# Redesigning a minibinder for a DUF86 protein, swap by swap

The target is a DUF86 domain-containing protein from Nitrospirota.

Target sequence: MAKQRFEYSSKFETANDCIKKLRNLSRQVPTYAEYIKSWLIKDATERNLHKTIEAIIDIGKMIVADKGLKAPESNREAFYILAENDLFPVEYLNLMDKMIGMRNVIVHGYDKVEDNIVYGVLKKNIKDINKITAYLRKISL

Starting binder sequence: GLSKAEQKQVLVVMRLLDKVAKNGGNVSDDEMRARLRKALSAAQADEIVAIIRAYPDTSDAADVILRRFFGLD

Folding the sequences together gives this model.
């Protein structure tokens, strides 16, 4: 009980810290041209998105296990299982799929991640990511 | 928000798109229609299959389907 509460708290803390940094990065690059000119901002954005998405995936899989649900065969399936059990909003499933896909490209490093996709998430989806994180915290209690 | 019926429809669509992506698009039109018909009309299933075939990236197909049939961005 205390060990599991610590693991959730740690993951949520990581996600929240990275979301704060992503908001700061978003303010620094109001245009795409400014974003692609700064290797430093690109690297910081990719790293903080990676850490946020990883934390959300870990939390999702922890909730699946805690609720006694079927073990997922993939990161995406974790969220489909949650949604099928009324534990995750279906309207966020496509965003989750996009973020999991983007994280896989960032982590593996074989292909360059598409800068326009990362910038799009930075400018358009931080509020949605924050809502996902808040929803998962509520479900984890 | 979405009704229970609409939530089921979204889940059926998302599960199908995941299967299409995992199989490199190698899912027959008949199999796609059969899966969609679990929650959607024949007319809706035909339209969704056409969208899936029109977009090489299943994530782009998902955006179009969710927006057109469910009003989701």
């Amino acid at each position: 009980m205390a060990k599991q509460r610590f693991e959730y708290s740690s993951k949520f803390e990581t996600a929240n810290d990275c979301i704060k940094k992503l908001r700061n990065l978003s303010r620094q690059v109001p245009t795409y041209a400014e974003y692609i000119k700064s290797w430093l901002i690109k690297d910081a954005t990719e790293r903080n998105l990676h850490k946020t998405i990883e934390a959300i995936i870990d939390i999702g899989k922890m909730i699946v296990a805690d609720k006694g649900l079927k073990a997922p065969e993939s990161n995406r399936e974790a969220f489909y299982i949650l949604a099928e059990n009324d534990l995750f909003p279906v309207e966020y499933l496509n965003l989750m799929d996009k973020m999991i896909g983007m994280r896989n490209v960032i982590v593996h490093g074989y292909d360059k991640v598409e800068d326009n996709i990362v910038y799009g998430v930075l400018k358009k989806n931080i509020k949605d990511i924050n809502k996902i994180t808040a929803y998962l915290r509520k479900i984890s209690l | 928000g979405l009704s229970k019926a609409e939530q089921k429809q979204v889940l059926v669509v998302m599960r199908l798109l995941d299967k299409v992506a995992k199989n490199g698009g190698n899912v027959s039109d008949d199999e796609m229609r059969a899966r969609l018909r679990k929650a959607l009309s024949a007319a809706q299933a035909d339209e969704i299959v056409a969208i899936i075939r029109a977009y090489p990236d299943t994530s782009d197909a998902a955006d179009v389907i969710l927006r057109r049939f469910f009003g989701l961005d």

Every structure and outcome here is a computer prediction, and none has been measured in the laboratory.

## Round 1: L11W+R15Y

The starting design is the first reference. In its helix 1, Leu11 rests against the target's Ala83, Glu84 and Val90, while Arg15 forms salt bridges with target Glu77 and Glu84 and touches Tyr80. L11W+R15Y makes both binder residues aromatic.

The calculation strongly disfavors the pair and cannot place the binder reliably. Crowding at position 11, lost charge pairing at 15, or both could be responsible.

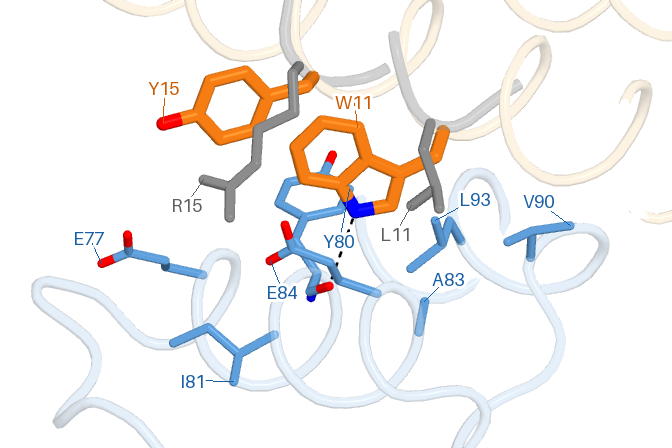
L11W+R15Y near target Glu77, Tyr80, Glu84 and Val90, with old side chains gray, new ones orange and target residues blue. Each close-up shows one of several predicted models, with close polar atoms joined by dashes; only those that persist from model to model count as bonds in the text.

## Round 2: R15N

R15N changes only the arginine that reaches target Glu77, Glu84 and Tyr80.

The swap is disfavored. Asn15 still touches Tyr80, but both salt bridges vanish, and binder Asp18 loses its contact with that ring. A short, neutral amide probably cannot replace a long cation between two carboxylates.

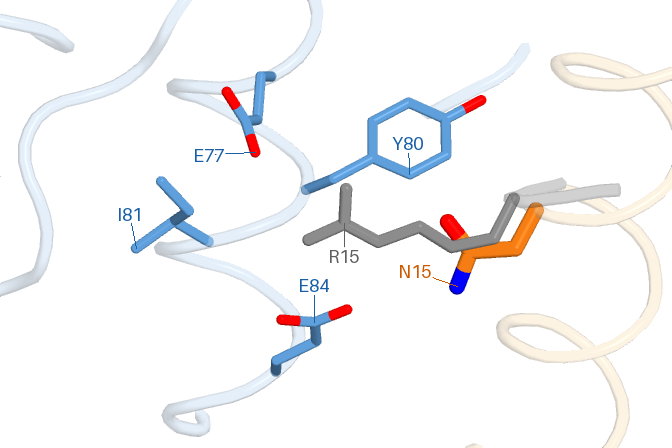
R15N beside target Glu77, Tyr80 and Glu84.

## Round 3: V10R+D63R

V10R+D63R introduces two arginines. Binder Val10 lies against target Val90, and Asp63, in helix 4, hydrogen-bonds to target Asn94 and pairs with Lys98.

This variant is heavily disfavored, and no dependable bound arrangement emerges. Either swap might be costly: one brings charge to a nonpolar contact, and the other sets a cation opposite a lysine.

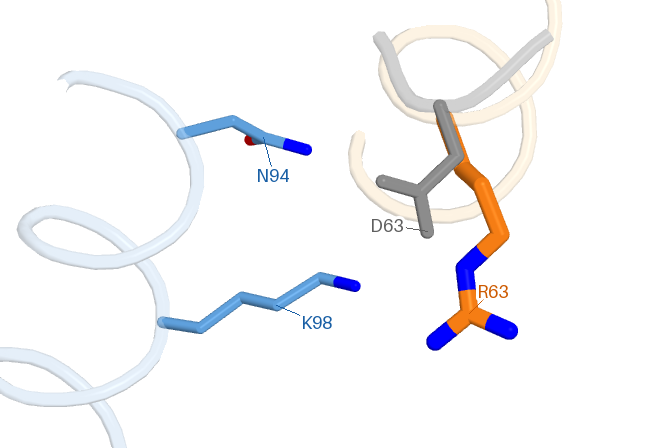
D63R overlaid on the reference pose, with target Asn94 and Lys98.

## Round 4: R15M

With R15M, a flexible, uncharged chain replaces the arginine spanning target Glu77, Tyr80 and Glu84.

The calculation disfavors it. Met15 contacts Glu84 without a salt bridge, while binder Leu11 parts from target Val90 and binder Ser59 from target Lys98. Together with round 2, this suggests that position 15 needs charge as well as length.

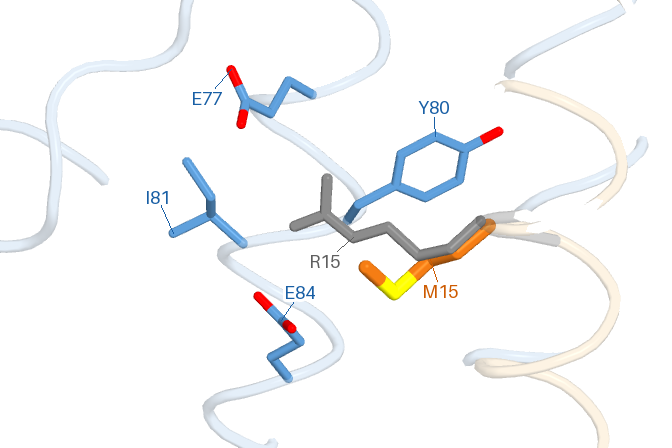
R15M among target Glu77, Tyr80 and Glu84.

## Round 5: A21D

A21D adds a carboxylate to helix 1, where Ala21 has no lasting contact with the target.

The swap is favored and enters the reference. Asp21 forms a salt bridge with target Arg76, the likely source of the gain. Elsewhere, binder Leu11 reaches target Leu93, and binder Ser59 leaves target Lys98.

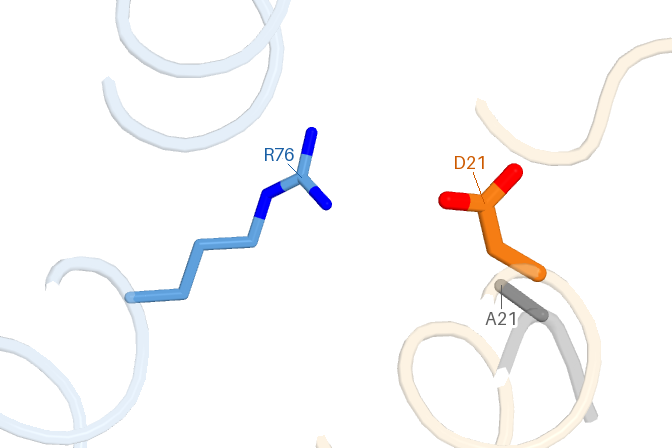
A21D with target Arg76.

## Round 6: R15V+D18P

R15V+D18P alters two helix 1 residues that touch target Tyr80. Arg15 also pairs with target Glu77 and Glu84, and Asp18 now pairs with target Arg76.

The result is strongly disfavored, with the binder's placement left uncertain. Neither new residue can make salt bridges, and proline, lacking a backbone amide hydrogen, may also disrupt the helix.

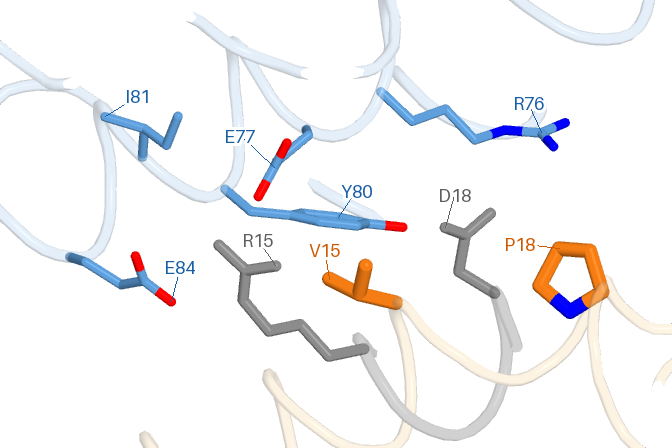
R15V+D18P overlaid on the reference pose, with target Arg76, Glu77, Tyr80 and Glu84.

## Round 7: L11Y

L11Y enlarges the leucine nestled among target Tyr80, Ala83, Glu84, Val90 and Leu93.

The calculation disfavors this by a wide margin. Tyr11 keeps the first three neighbors but loses Val90 and Leu93, and binder Arg15 no longer pairs with Glu84. A rigid ring with a polar tip seems to fit poorly here, consistent with the tryptophan variant in round 1.

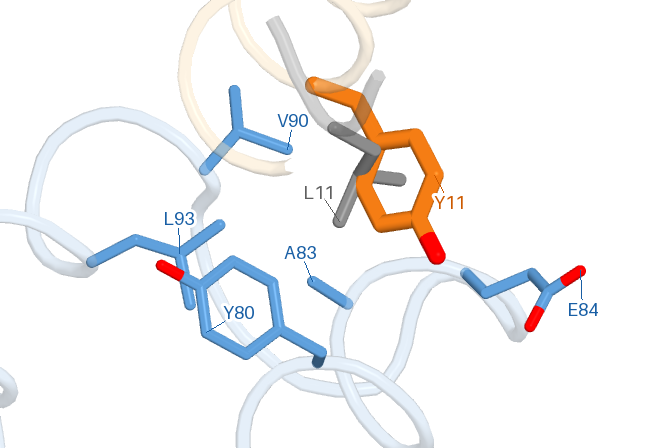
L11Y amid target Tyr80, Ala83, Glu84, Val90 and Leu93.

## Round 8: K4R+L72V

K4R+L72V changes both ends of the binder. Lys4 in helix 1 pairs with target Asp86, and the loop residue Leu72 touches target Glu91.

The variant is neither favored nor disfavored, so the reference stands. Both new residues keep those contacts, presumably because their chemistry is similar. Binder Ser59 gains a backbone hydrogen bond to target Asn94, while binder Leu11 loses target Leu93.

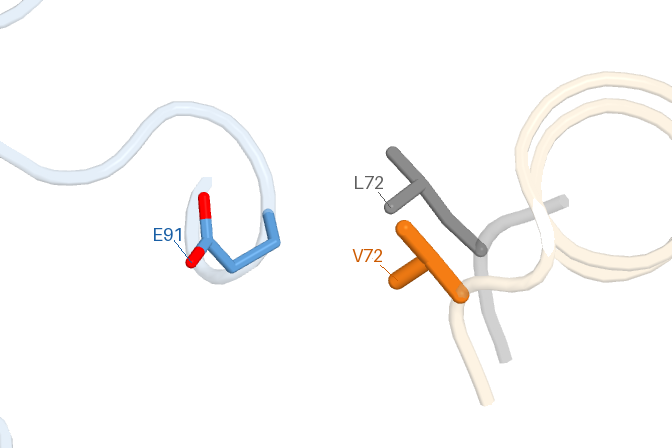
L72V next to target Glu91.

## Round 9: L2I+K4N

L2I+K4N replaces Leu2, a loop residue that grazes target Val90, and Lys4, the partner of target Asp86.

The combination is disfavored. Ile2 remains peripheral, and Asn4 finds no consistent partner. The shifts at binder Ser59 and Leu11 seen in round 8 recur. Losing the Asp86 salt bridge is a plausible cause, though neither swap is tested alone.

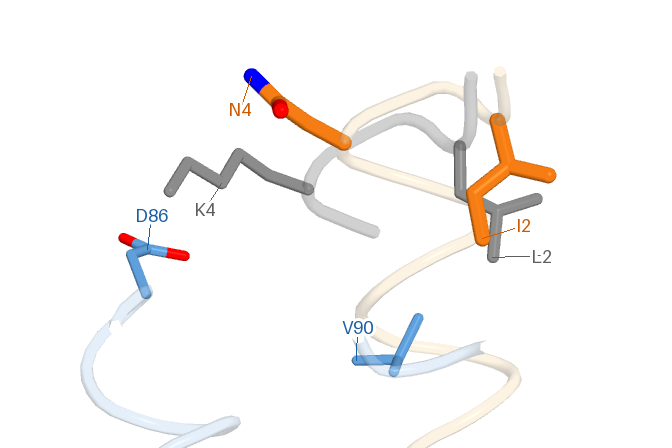
L2I+K4N with target Asp86 and Val90.

## Round 10: Q7R+S59G

Q7R+S59G involves Gln7 in helix 1, which leans on target Val90, and Ser59 in helix 4, which only brushes target Asn94 and Lys98.

The calculation favors the pair, and both are carried forward. Arg7 keeps the Val90 contact and takes over target Asp86 from binder Lys4. Gly59 makes a backbone hydrogen bond to Asn94. Arginine's hydrocarbon stem and charged tip may suit this mixed surface, but this round cannot apportion credit.

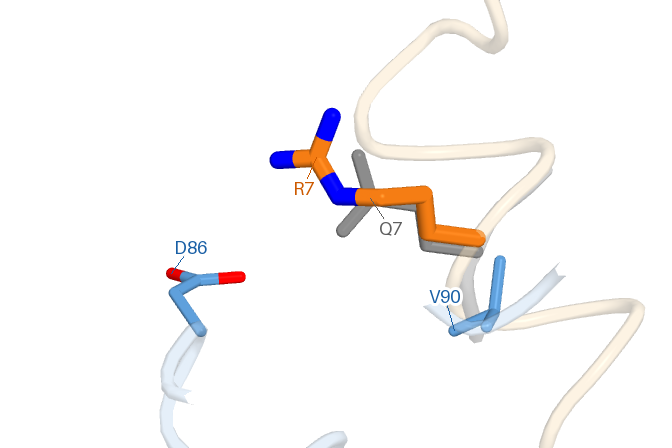
Q7R beside target Asp86 and Val90.

## Round 11: D18Y+Y55N

D18Y+Y55N replaces Asp18, which pairs with target Arg76 and touches Tyr80, and Tyr55, a binder loop residue without a regular target partner.

This design is favored and becomes the reference. Tyr18 hydrogen-bonds to target Glu73 and Ser74 and lies against Glu73, Arg76 and Tyr80, while Asn55 stays unengaged. Binder Lys22 now pairs with target Glu73 and binder Arg15 settles against target Glu77, although binder Leu11 loses target Leu93. The broader contact around Tyr18 may explain the gain, but Asn55 could contribute.

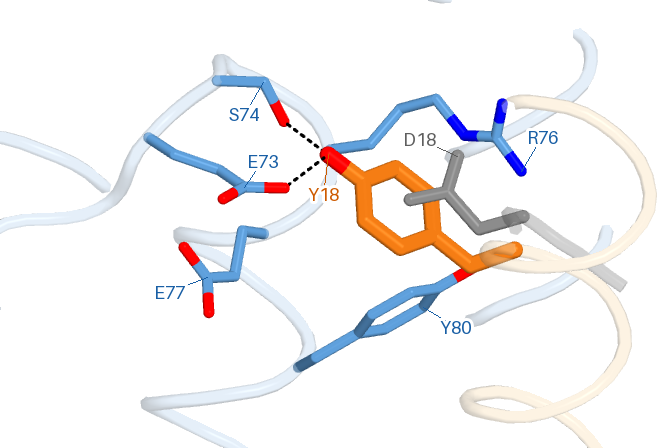
D18Y with target Glu73, Ser74, Arg76 and Tyr80.

## Round 12: D21A

D21A returns the aspartate paired with target Arg76 to alanine.

Reversion is disfavored. Ala21 makes no persistent contact, supporting the inference that the salt bridge is useful, even with Tyr18 nearby on the binder.

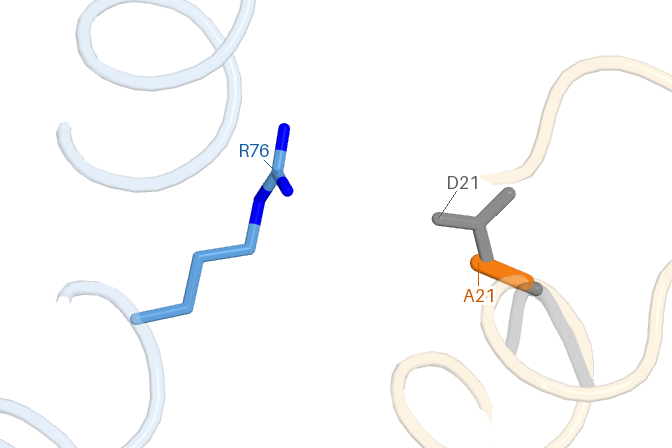
D21A near target Arg76.

## Round 13: G59S

G59S restores serine where Gly59 makes a backbone hydrogen bond to target Asn94.

The calculation is essentially indifferent, and glycine stays. Ser59 makes the same bond, so the side chain appears to matter little. This points to Q7R as the useful swap in round 10.

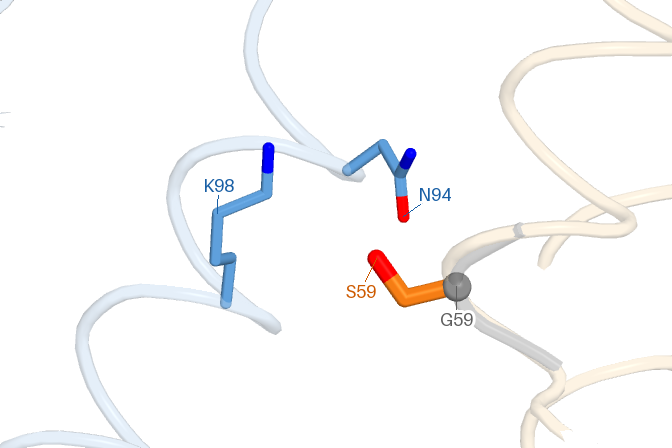
G59S with target Asn94 and Lys98.

## Round 14: V10I

V10I adds one carbon to the valine touching target Val90.

Neither version is clearly favored, so Val10 remains. Ile10 keeps the contact, suggesting room for either branched side chain. Binder Asp63 loses its salt bridge to target Lys98 at no evident cost.

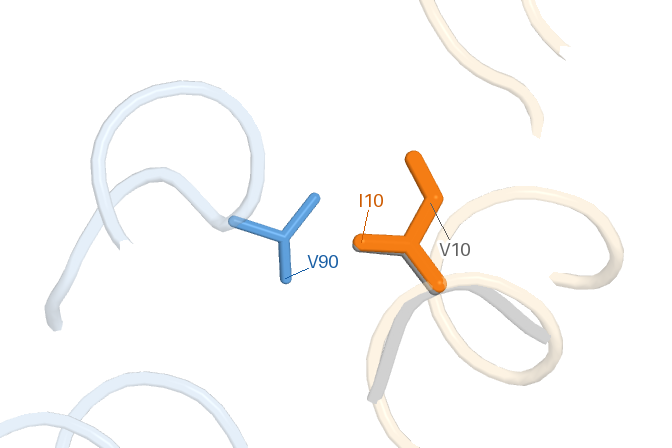
V10I beside target Val90.

## Round 15: Y18V+A62T

Y18V+A62T shrinks the tyrosine contacting target Glu73, Ser74, Arg76 and Tyr80, and enlarges helix 4's Ala62, which sits against target Asn94.

The calculation disfavors the pair. Val18 retains only Arg76 and Tyr80, and Thr62 scarcely reaches Asn94. Binder Arg15 fits less closely against target Glu77, and the binder's Lys22 salt bridge and Gly59 hydrogen bond disappear. New contacts from binder Leu2 to target Glu91 and binder Leu66 to Asn94 apparently cannot compensate. Either swap could be responsible.

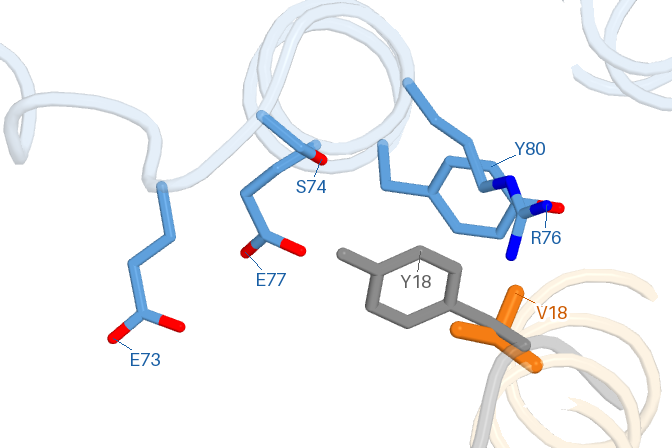
Y18V near target Glu73, Ser74, Arg76 and Tyr80.

## Round 16: M14L

M14L puts a branched side chain in helix 1, where Met14 touches target Tyr80, Leu93 and Asn94.

The swap is strongly disfavored. Leu14 keeps Tyr80 and Leu93 but loses Asn94. Binder Gly59 and Ala62 also lose their Asn94 interactions, while binder Leu66 gains one. Methionine's slender, flexible chain may let both helices seat around that residue.

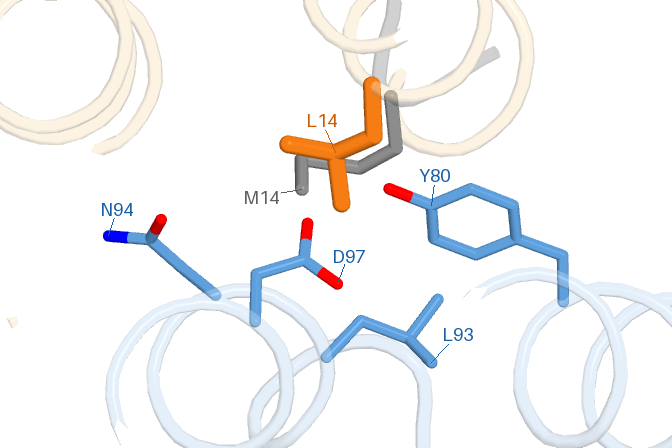
M14L among target Tyr80, Leu93, Asn94 and Asp97.

## Round 17: D63A+L72N

D63A+L72N removes the carboxylate engaging target Asn94 and Lys98 and replaces the leucine against target Glu91 with an amide.

The calculation heavily disfavors this variant. Ala63 and Asn72 only skim Asn94 and Glu91, respectively. Since round 14 tolerates losing the Lys98 salt bridge, the missing hydrogen bond or leucine contact may matter more.

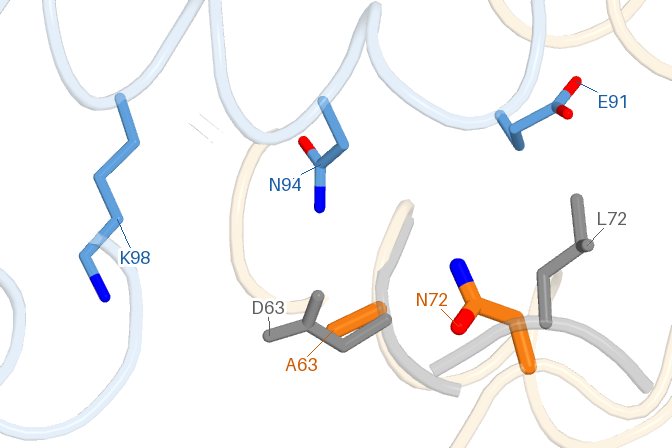
D63A+L72N with target Glu91, Asn94 and Lys98.

## The final design

The best design is the reference from round 11, carrying Q7R+D18Y+A21D+Y55N+S59G. The calculation strongly favors it over the start and predicts its interface with confidence.

Final binder sequence: GLSKAERKQVLVVMRLLYKVDKNGGNVSDDEMRARLRKALSAAQADEIVAIIRANPDTGDAADVILRRFFGLD

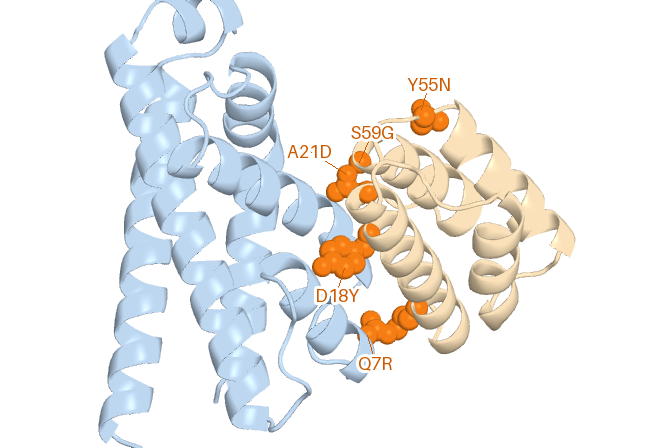
The final complex, with the target pale blue, the binder pale orange and side chains that differ from the start as orange spheres.

## What this target wants

The predictions favor a closely fitted nonpolar center on helix 1. Valine or isoleucine at 10 meets target Val90, leucine at 11 meets target Ala83, Glu84 and Val90, and methionine at 14 spans target Tyr80, Leu93 and Asn94.

Around it, they favor complementary charges: binder Arg15 for target Glu77 and Glu84, binder Asp21 for target Arg76, and probably binder Arg7 for target Asp86. Binder Tyr18, never tested alone, extends the modelled interface to target Glu73 and Ser74. Further along the binder, the favored designs have glycine or serine at 59, Ala62 and Asp63 around target Asn94, and a branched nonpolar residue at 72 against target Glu91.

The predictions argue against an aromatic ring at 11, leucine at 14, neutral residues at 15 and alanine at 21. Arginine at 10 or 63, proline or valine at 18, and stripping the contacts at 63 and 72 also look risky, though that evidence comes only from paired swaps.